# Designing a minibinder for a DUF3168 protein

The target is a DUF3168 domain-containing protein from Acuticoccus, or possibly one domain of it.

Target sequence: MSDARHALLAEVHRVLLADGTLGSLLAGPGVFDGVPQGAAYPFVSIGEVRSGALDGDDPPTVEHRIELIVNSRAAGRREASDIADRVRMVLEGEAMAPAGHRMVSMRHRDTDVTASRDGRAYRARLRFRALTEAN

Starting binder: MREFEPGQRAEVTLEELIEVLRNPKYRNLDGLPLTVRLEEDGLELNAVISNGRAYLIVDAPNGADFVGIIDEDRDPAEQVAEAIEEVREEMR

Backbone model:
């Protein structure tokens, strides 16, 4: 399970970094598992991740629930929304092959966009469900 | 019923999805993602075959969901109906 989660997150990170359209929307590389001090806006980070085995499998299928967070300091929500739309398109459209595993499914579940308390930033939280099998 | 090929993505009817799950010809074909959209309550069903297993995924607009592997020893129509009903109960 932890190996499947690591392989999945590495592959998600790779495909997002490889997408030129997403790259043109972000500052610098702009996709982080851990957000560095002073990261330039806008950027995408990996949020909460939960993984669990699906019943009846050997080898197990693992269900993952993944959160990706778009961080924007634009004057309104359009920048965060545009980046979120592209993140969704990449993750649902790209063939992904986590190391040592097979991607069965990657599906977007929901996105919400919220303003920060001081109104100076917007966050889009995208939630996905992925299913992986061990090779 | 129309024919499906490996790797083919398609939006299909519920009857078509069940027939694919019944037919051993399709159980050995990886990458057969089929989608059914049920207009009445907005449910979206996805069937995916991978490594000889048929996965059934049901999603509701409110976030209720089902994920499972179709048991080969039971009629797929029964299992699909159970999954749909489970999600519908969670929606209430």
């Amino acid at each position: 399970m932890s190996d499947a989660r690591h392989a999945l997150l590495a592959e998600v990170h790779r495909v997002l970094l490889a997408d030129g359209t997403l790259g043109s929307l972000l500052a610098g590389p702009g996709v982080f598992d851990g957000v560095p001090q002073g990261a330039a806006y806008p950027f995408v980070s990996i949020g909460e991740v939960r993984s669990g085995a699906l019943d009846g499998d050997d080898p197990p299928t693992v269900e993952h629930r993944i959160e990706l967070i778009v961080n924007s300091r634009a004057a309104g929500r359009r920048e965060a929304s545009d980046i979120a739309d592209r993140v969704r398109m990449v993750l649902e459209g790209e063939a992904m092959a986590p190391a040592g595993h097979r991607m069965v499914s990657m599906r977007h579940r929901d996105t919400d966009v919220t303003a920060s308390r001081d109104g100076r930033a917007y966050r889009a939280r995208l939630r996905f469900r992925a299913l992986t099998e061990a090779n | 019923m129309r024919e499906f090929e490996p790797g083919q993505r398609a939006e299909v009817t519920l009857e078509e999805l069940i027939e694919v799950l019944r037919n051993p010809k399709y159980r050995n074909l990886d990458g057969l993602p089929l989608t059914v959209r049920l207009e009445e309550d907005g449910l979206e069903l996805n069937a995916v075959i991978s490594n000889g297993r048929a996965y059934l995924i049901v999603d509701a607009p409110n976030g209720a969901d089902f994920v499972g592997i179709i048991d080969e020893d039971r009629d797929p129509a029964e299992q699909v109906a159970e999954a749909i009903e489970e999600v519908r109960e969670e929606m209430r």

The structures and binding effects described here may be plausible, but all are computed and none is measured.

1. What happens when the binder's asparagine 46, in strand 3 and hydrogen-bonded to target Arg107, is mutated to phenylalanine? Affinity is expected to stay about the same, so the starting design remains the baseline. The ring lies against target Ser105 and Arg107, and this packing may simply offset the lost bond.

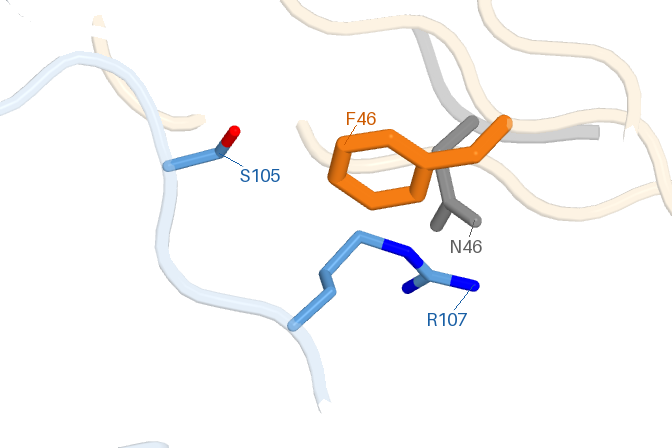
Asparagine 46 to phenylalanine beside target Ser105 and Arg107, with the old side chain gray, the new one orange and target residues blue. Here and below, any dashes link polar atoms that lie close in one sampled model; only those that persist from model to model count as bonds in the text.

2. Binder Asp59, in strand 4, forms salt bridges with target Arg107, Arg109 and Arg129. How does aspartate 59 to glutamate fare? The mutation is expected to reduce affinity and is dropped. Glu59 keeps two bridges but loses Arg107, suggesting that side-chain length matters here as well as charge.

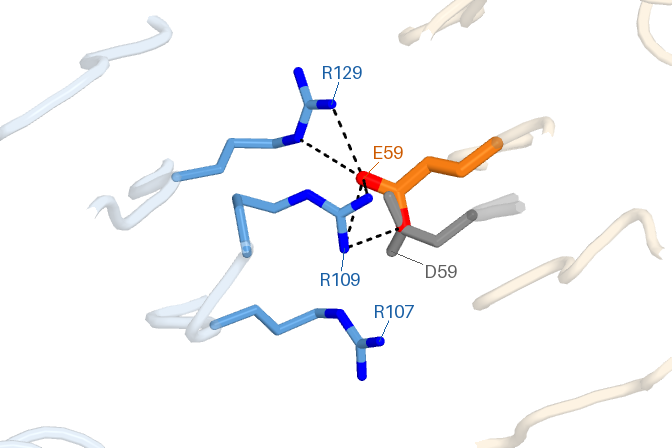
Aspartate 59 to glutamate, with target Arg107, Arg109 and Arg129.

3. Also in strand 4, binder Arg53 hydrogen-bonds to target Thr61 and the backbone of target Pro59. What follows from arginine 53 to glutamate? Reduced affinity is expected, and the baseline stands. Both bonds disappear, and the new carboxylate sits near target Asp57, which probably repels it.

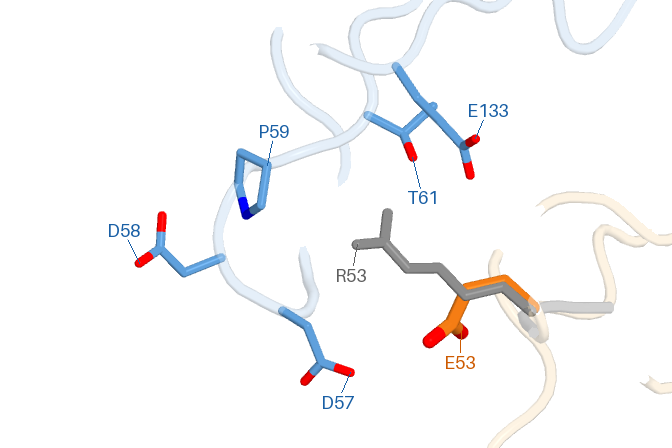
Arginine 53 to glutamate, with target Asp57, Pro59 and Thr61.

4. Binder Glu39, in strand 2, makes no lasting contact with the target. What does glutamate 39 to arginine do? It is expected to enhance affinity, and this variant becomes the baseline. Arg39 makes no lasting contact either. Elsewhere, binder Pro33 settles against target Arg102, while binder Asp30 and Asp59 lose their bridges to target Arg102 and Arg109, respectively. These shifts do not explain the gain.

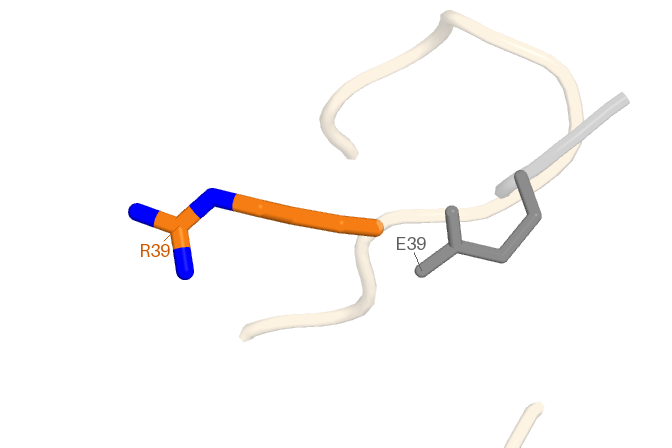
Glutamate 39 to arginine, with the old binder overlaid on the new pose and no target residue close enough to draw.

5. The binder's loop residue Gly31 only grazes target Arg102, while its Asp59 now bridges target Arg107 and Arg129. What if glycine 31 to glutamate is combined with aspartate 59 to glutamine? The pair is expected to reduce affinity sharply and is discarded. Glu31 still only grazes Arg102, and neutral Gln59 trades its salt bridges for a hydrogen bond to the backbone of target His108. The lost charge is a plausible cause, but this variant cannot separate the mutations.

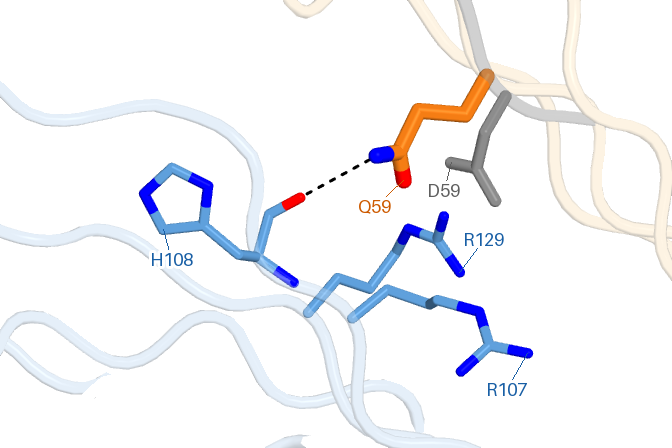
Aspartate 59 to glutamine, with target Arg107, His108 and Arg129.

6. What about glycine 31 to glutamate alone, at that same glancing contact with target Arg102? This too is expected to reduce affinity, though by less, and is not kept. No salt bridge forms, and binder Pro33 loses its packing on Arg102, perhaps because the loop needs glycine's flexibility. The milder loss implies that Gln59 added to the previous one.

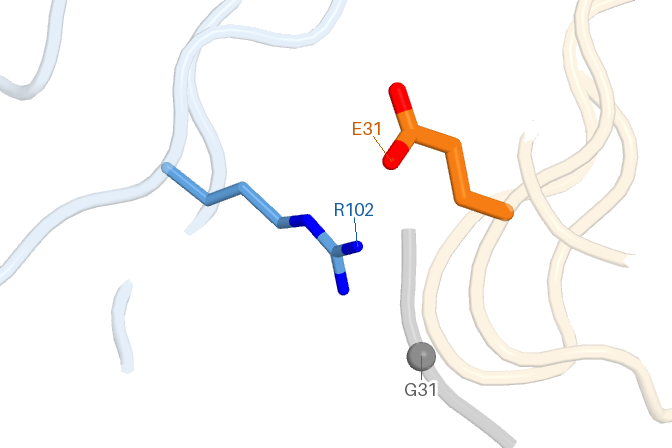
Glycine 31 to glutamate near target Arg102, with the old binder overlaid on the new pose.

7. In strand 4, binder Tyr55 rests on target Thr61, Val104 and Glu133, hydrogen-bonding to Thr61 and Glu133, while binder Ile57 touches target Leu131. How do tyrosine 55 to phenylalanine and isoleucine 57 to leucine fare together? They are expected to reduce affinity, leaving the baseline in place. Phe55 still touches Thr61 and Val104 but has no hydroxyl for either bond, and Leu57 contacts target Arg129 instead of Leu131. The missing bonds are a likely cause, although neither mutation is tested alone.

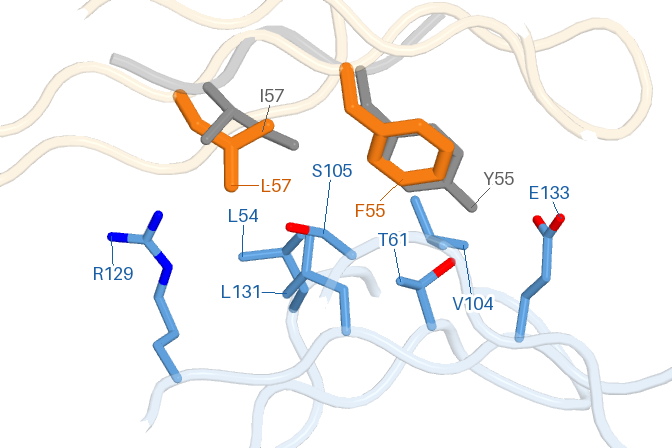
Tyrosine 55 to phenylalanine and isoleucine 57 to leucine, with target Thr61, Val104, Arg129, Leu131 and Glu133.

8. In the current baseline, binder Asn46 has no stable target contact, and its strand 3 neighbor Val48 leans on target Val104. What comes of asparagine 46 to phenylalanine plus valine 48 to isoleucine? Enhanced affinity is expected, and both mutations join Arg39 in the new baseline. Phe46 lies against target Arg107, Ile48 keeps the Val104 contact, and binder Asp59 regains its bridge to target Arg109. Larger nonpolar side chains may cover the target's strands better. Phe46 alone made little difference earlier, which hints at a role for Ile48, but that was on a different baseline.

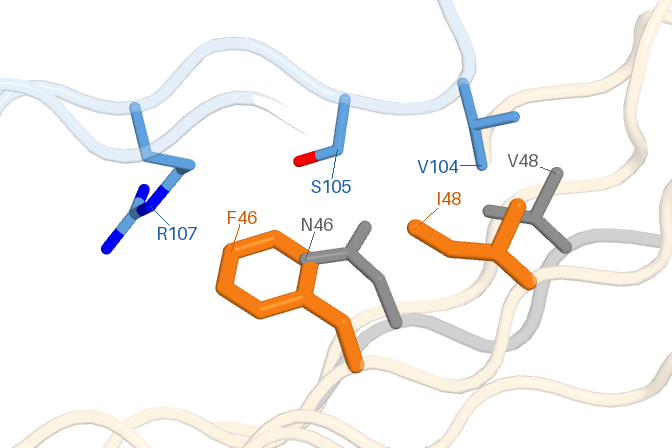
Valine 48 to isoleucine and asparagine 46 to phenylalanine, with target Val104, Ser105 and Arg107.

9. Binder Ile49, also in strand 3, has no persistent target contact. What is the effect of isoleucine 49 to glutamine? A large reduction in affinity is expected, so Ile49 stays. Gln49 makes no contact either, but binder Gly31 and Pro33 lose their hold on target Arg102. Side chains alternate sides along a strand, so position 49 probably faces the binder's core, where a polar group could unsettle the fold.

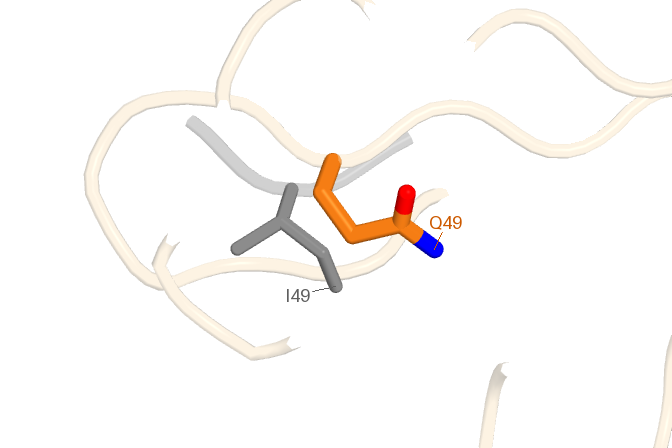
Isoleucine 49 to glutamine, with no target residue close enough to draw.

10. Does proline 6 to alanine matter, in a binder loop position with no regular target contact? The mutation is expected to leave affinity essentially unchanged and is not adopted. Ala6 also stays clear of the target, which probably accounts for the indifference.

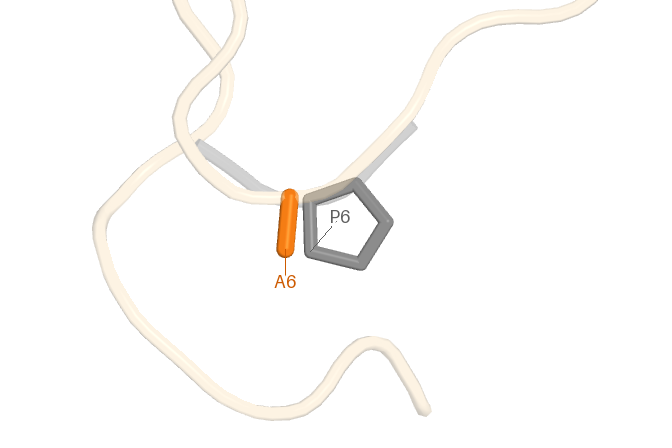
Proline 6 to alanine, with no target residue within drawing range.

11. Binder Glu44, in strand 3, bridges target Arg107, and binder Asp65, in strand 5, bridges target Arg65, Arg109 and Arg129. What results from glutamate 44 to serine with aspartate 65 to arginine? This variant is expected to reduce affinity greatly and is set aside. Ser44 loses touch with the target. The binder's new Arg65 pairs with target Glu63 but sits close to the target's own Arg65. One new bridge probably cannot repay the lost ones and the added repulsion.

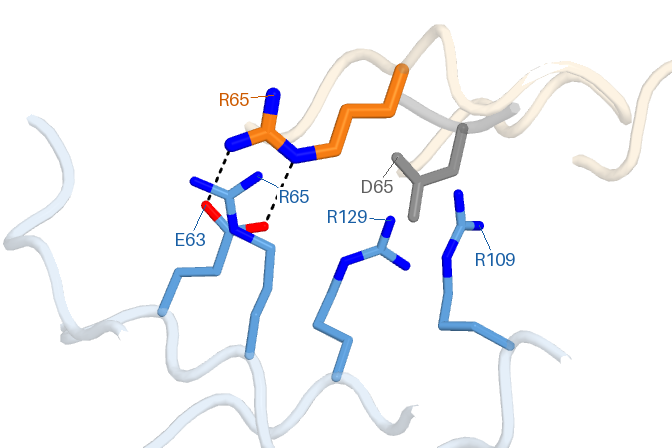
Aspartate 65 to arginine, with target Glu63, Arg65, Arg109 and Arg129.

12. Binder Val67, in strand 5, nestles against target Leu54, Arg129 and Leu131. What does valine 67 to tyrosine bring? Affinity is expected to fall steeply, and valine is retained. Tyr67 touches Arg129 and Leu131 but not Leu54, and binder Asp59 and Asp65 lose their bridges to target Arg129 and Arg65, respectively. The ring seems too bulky, disturbing the charged network beside it.

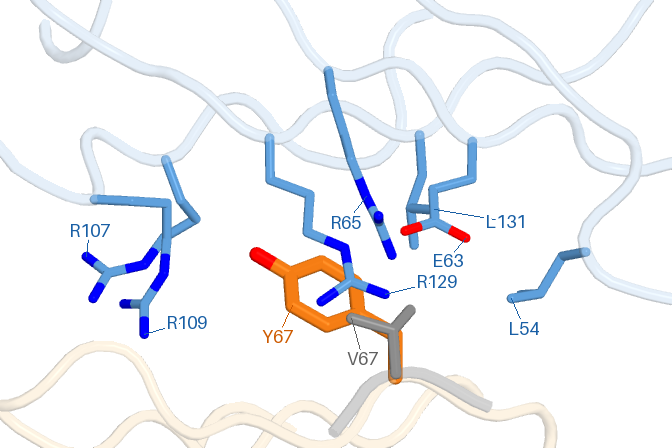
Valine 67 to tyrosine, with target Leu54, Arg65, Arg129 and Leu131.

13. Neither binder Glu5, in a loop, nor binder Glu90, in helix 3, holds a target contact. What happens with glutamate 5 to lysine and glutamate 90 to alanine? No appreciable change in affinity is expected, and the baseline carries on. Neither replacement engages the target, suggesting that making the binder less negative is not in itself enough to help.

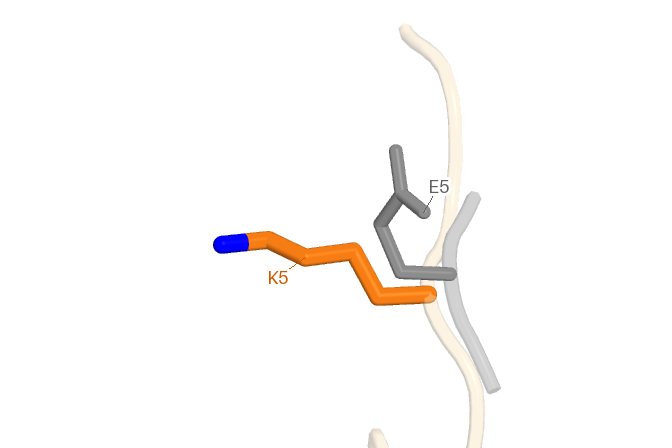
Glutamate 5 to lysine, with no target residue near enough to show.

14. Binder Asp59 and Asp65 both bridge target Arg109 and Arg129, with Asp59 also reaching target Arg107 and Asp65 target Arg65. How does aspartate 59 to serine fare alongside aspartate 65 to glutamate? The combination is expected to reduce affinity substantially and is rejected. Ser59 makes only a hydrogen bond to Arg107. Glu65 bridges Arg107, Arg109 and Arg129, but loses target Arg65 and lies near the like-charged target Glu63. Binder Ala60 and Ala64 also lose their backbone bonds to Arg109. One longer carboxylate apparently cannot replace two short ones.

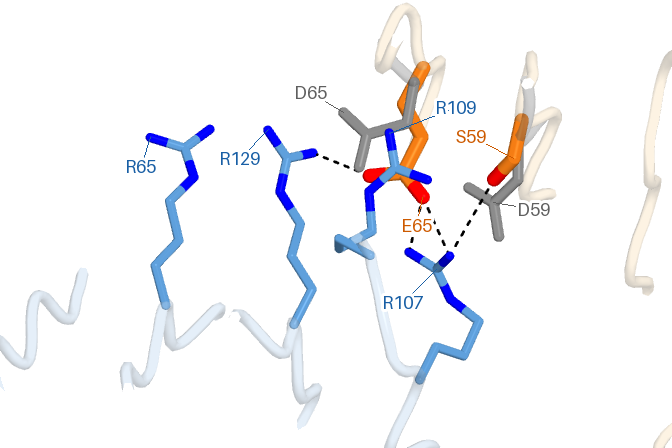
Aspartate 65 to glutamate and aspartate 59 to serine, with target Arg65, Arg107, Arg109 and Arg129.

15. Binder Ile48 sits against target Val104. What about isoleucine 48 to leucine? The swap is expected to reduce affinity, so Ile48 remains. Leu48 still touches Val104, but binder Pro33 slips off target Arg102. The two side chains are isomers, so shape is the likely reason: isoleucine, like valine, branches at the beta carbon, which suits a strand.

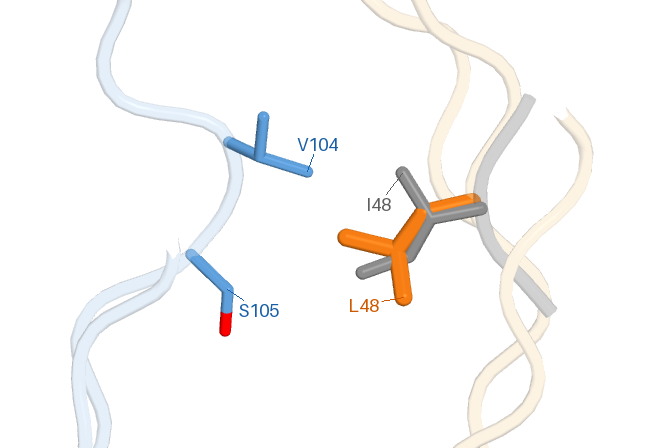
Isoleucine 48 to leucine, with target Val104 and Ser105.

16. Binder Glu44 forms a salt bridge with target Arg107. What does glutamate 44 to phenylalanine do? Affinity is expected to hold roughly steady, and the baseline is unchanged. Phe44 merely brushes Arg107, so the bridge appears dispensable. That points to the charge reversal at binder position 65 as the main problem in variant 11, although Ser44 is never tested alone.

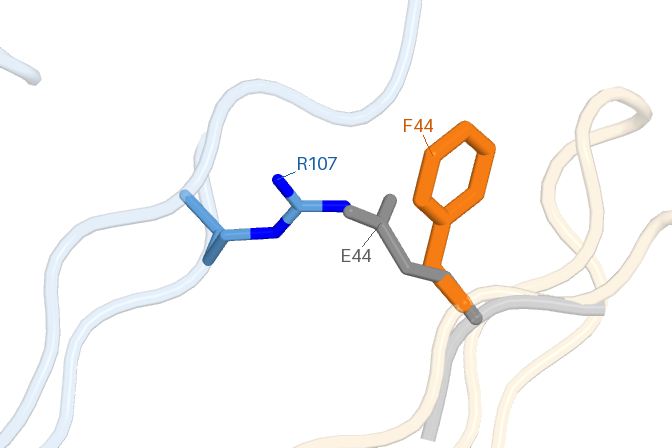
Glutamate 44 to phenylalanine, with target Arg107.

The best design is variant 8, which carries glutamate 39 to arginine, asparagine 46 to phenylalanine and valine 48 to isoleucine. It is expected to have much higher affinity than the starting binder, and its interface is predicted with confidence.

Final binder: MREFEPGQRAEVTLEELIEVLRNPKYRNLDGLPLTVRLREDGLELFAIISNGRAYLIVDAPNGADFVGIIDEDRDPAEQVAEAIEEVREEMR

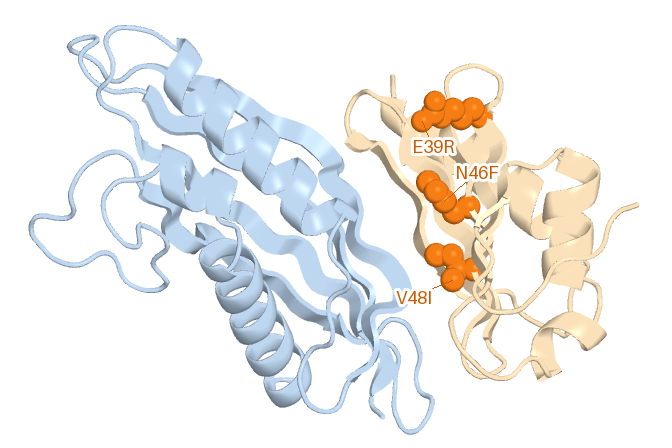
The final complex, with the target pale blue, the binder pale orange and side chains that differ from the start as orange spheres.

Against this target, the predictions favor short acidic side chains at binder positions 59 and 65, facing the cluster of target Arg65, Arg107, Arg109 and Arg129. They favor compact, beta-branched nonpolar residues beside that cluster: Val67 on target Leu54 and Leu131, and Ile48 on target Val104, accompanied by Phe46 on target Arg107. Binder Arg53 suits the target loop around Asp57 and Thr61, and the hydroxyl of binder Tyr55 probably helps by bonding to target Thr61 and Glu133. Away from direct contact, binder Ile49 and Arg39 are preferred, the latter for unclear reasons, while positions 5, 6, 44 and 90 look tolerant.

The predictions argue against lengthening or neutralizing binder Asp59, an acid at binder position 31 or 53, leucine at 48, a polar residue at 49, a positive charge at 65 and a bulky ring at 67.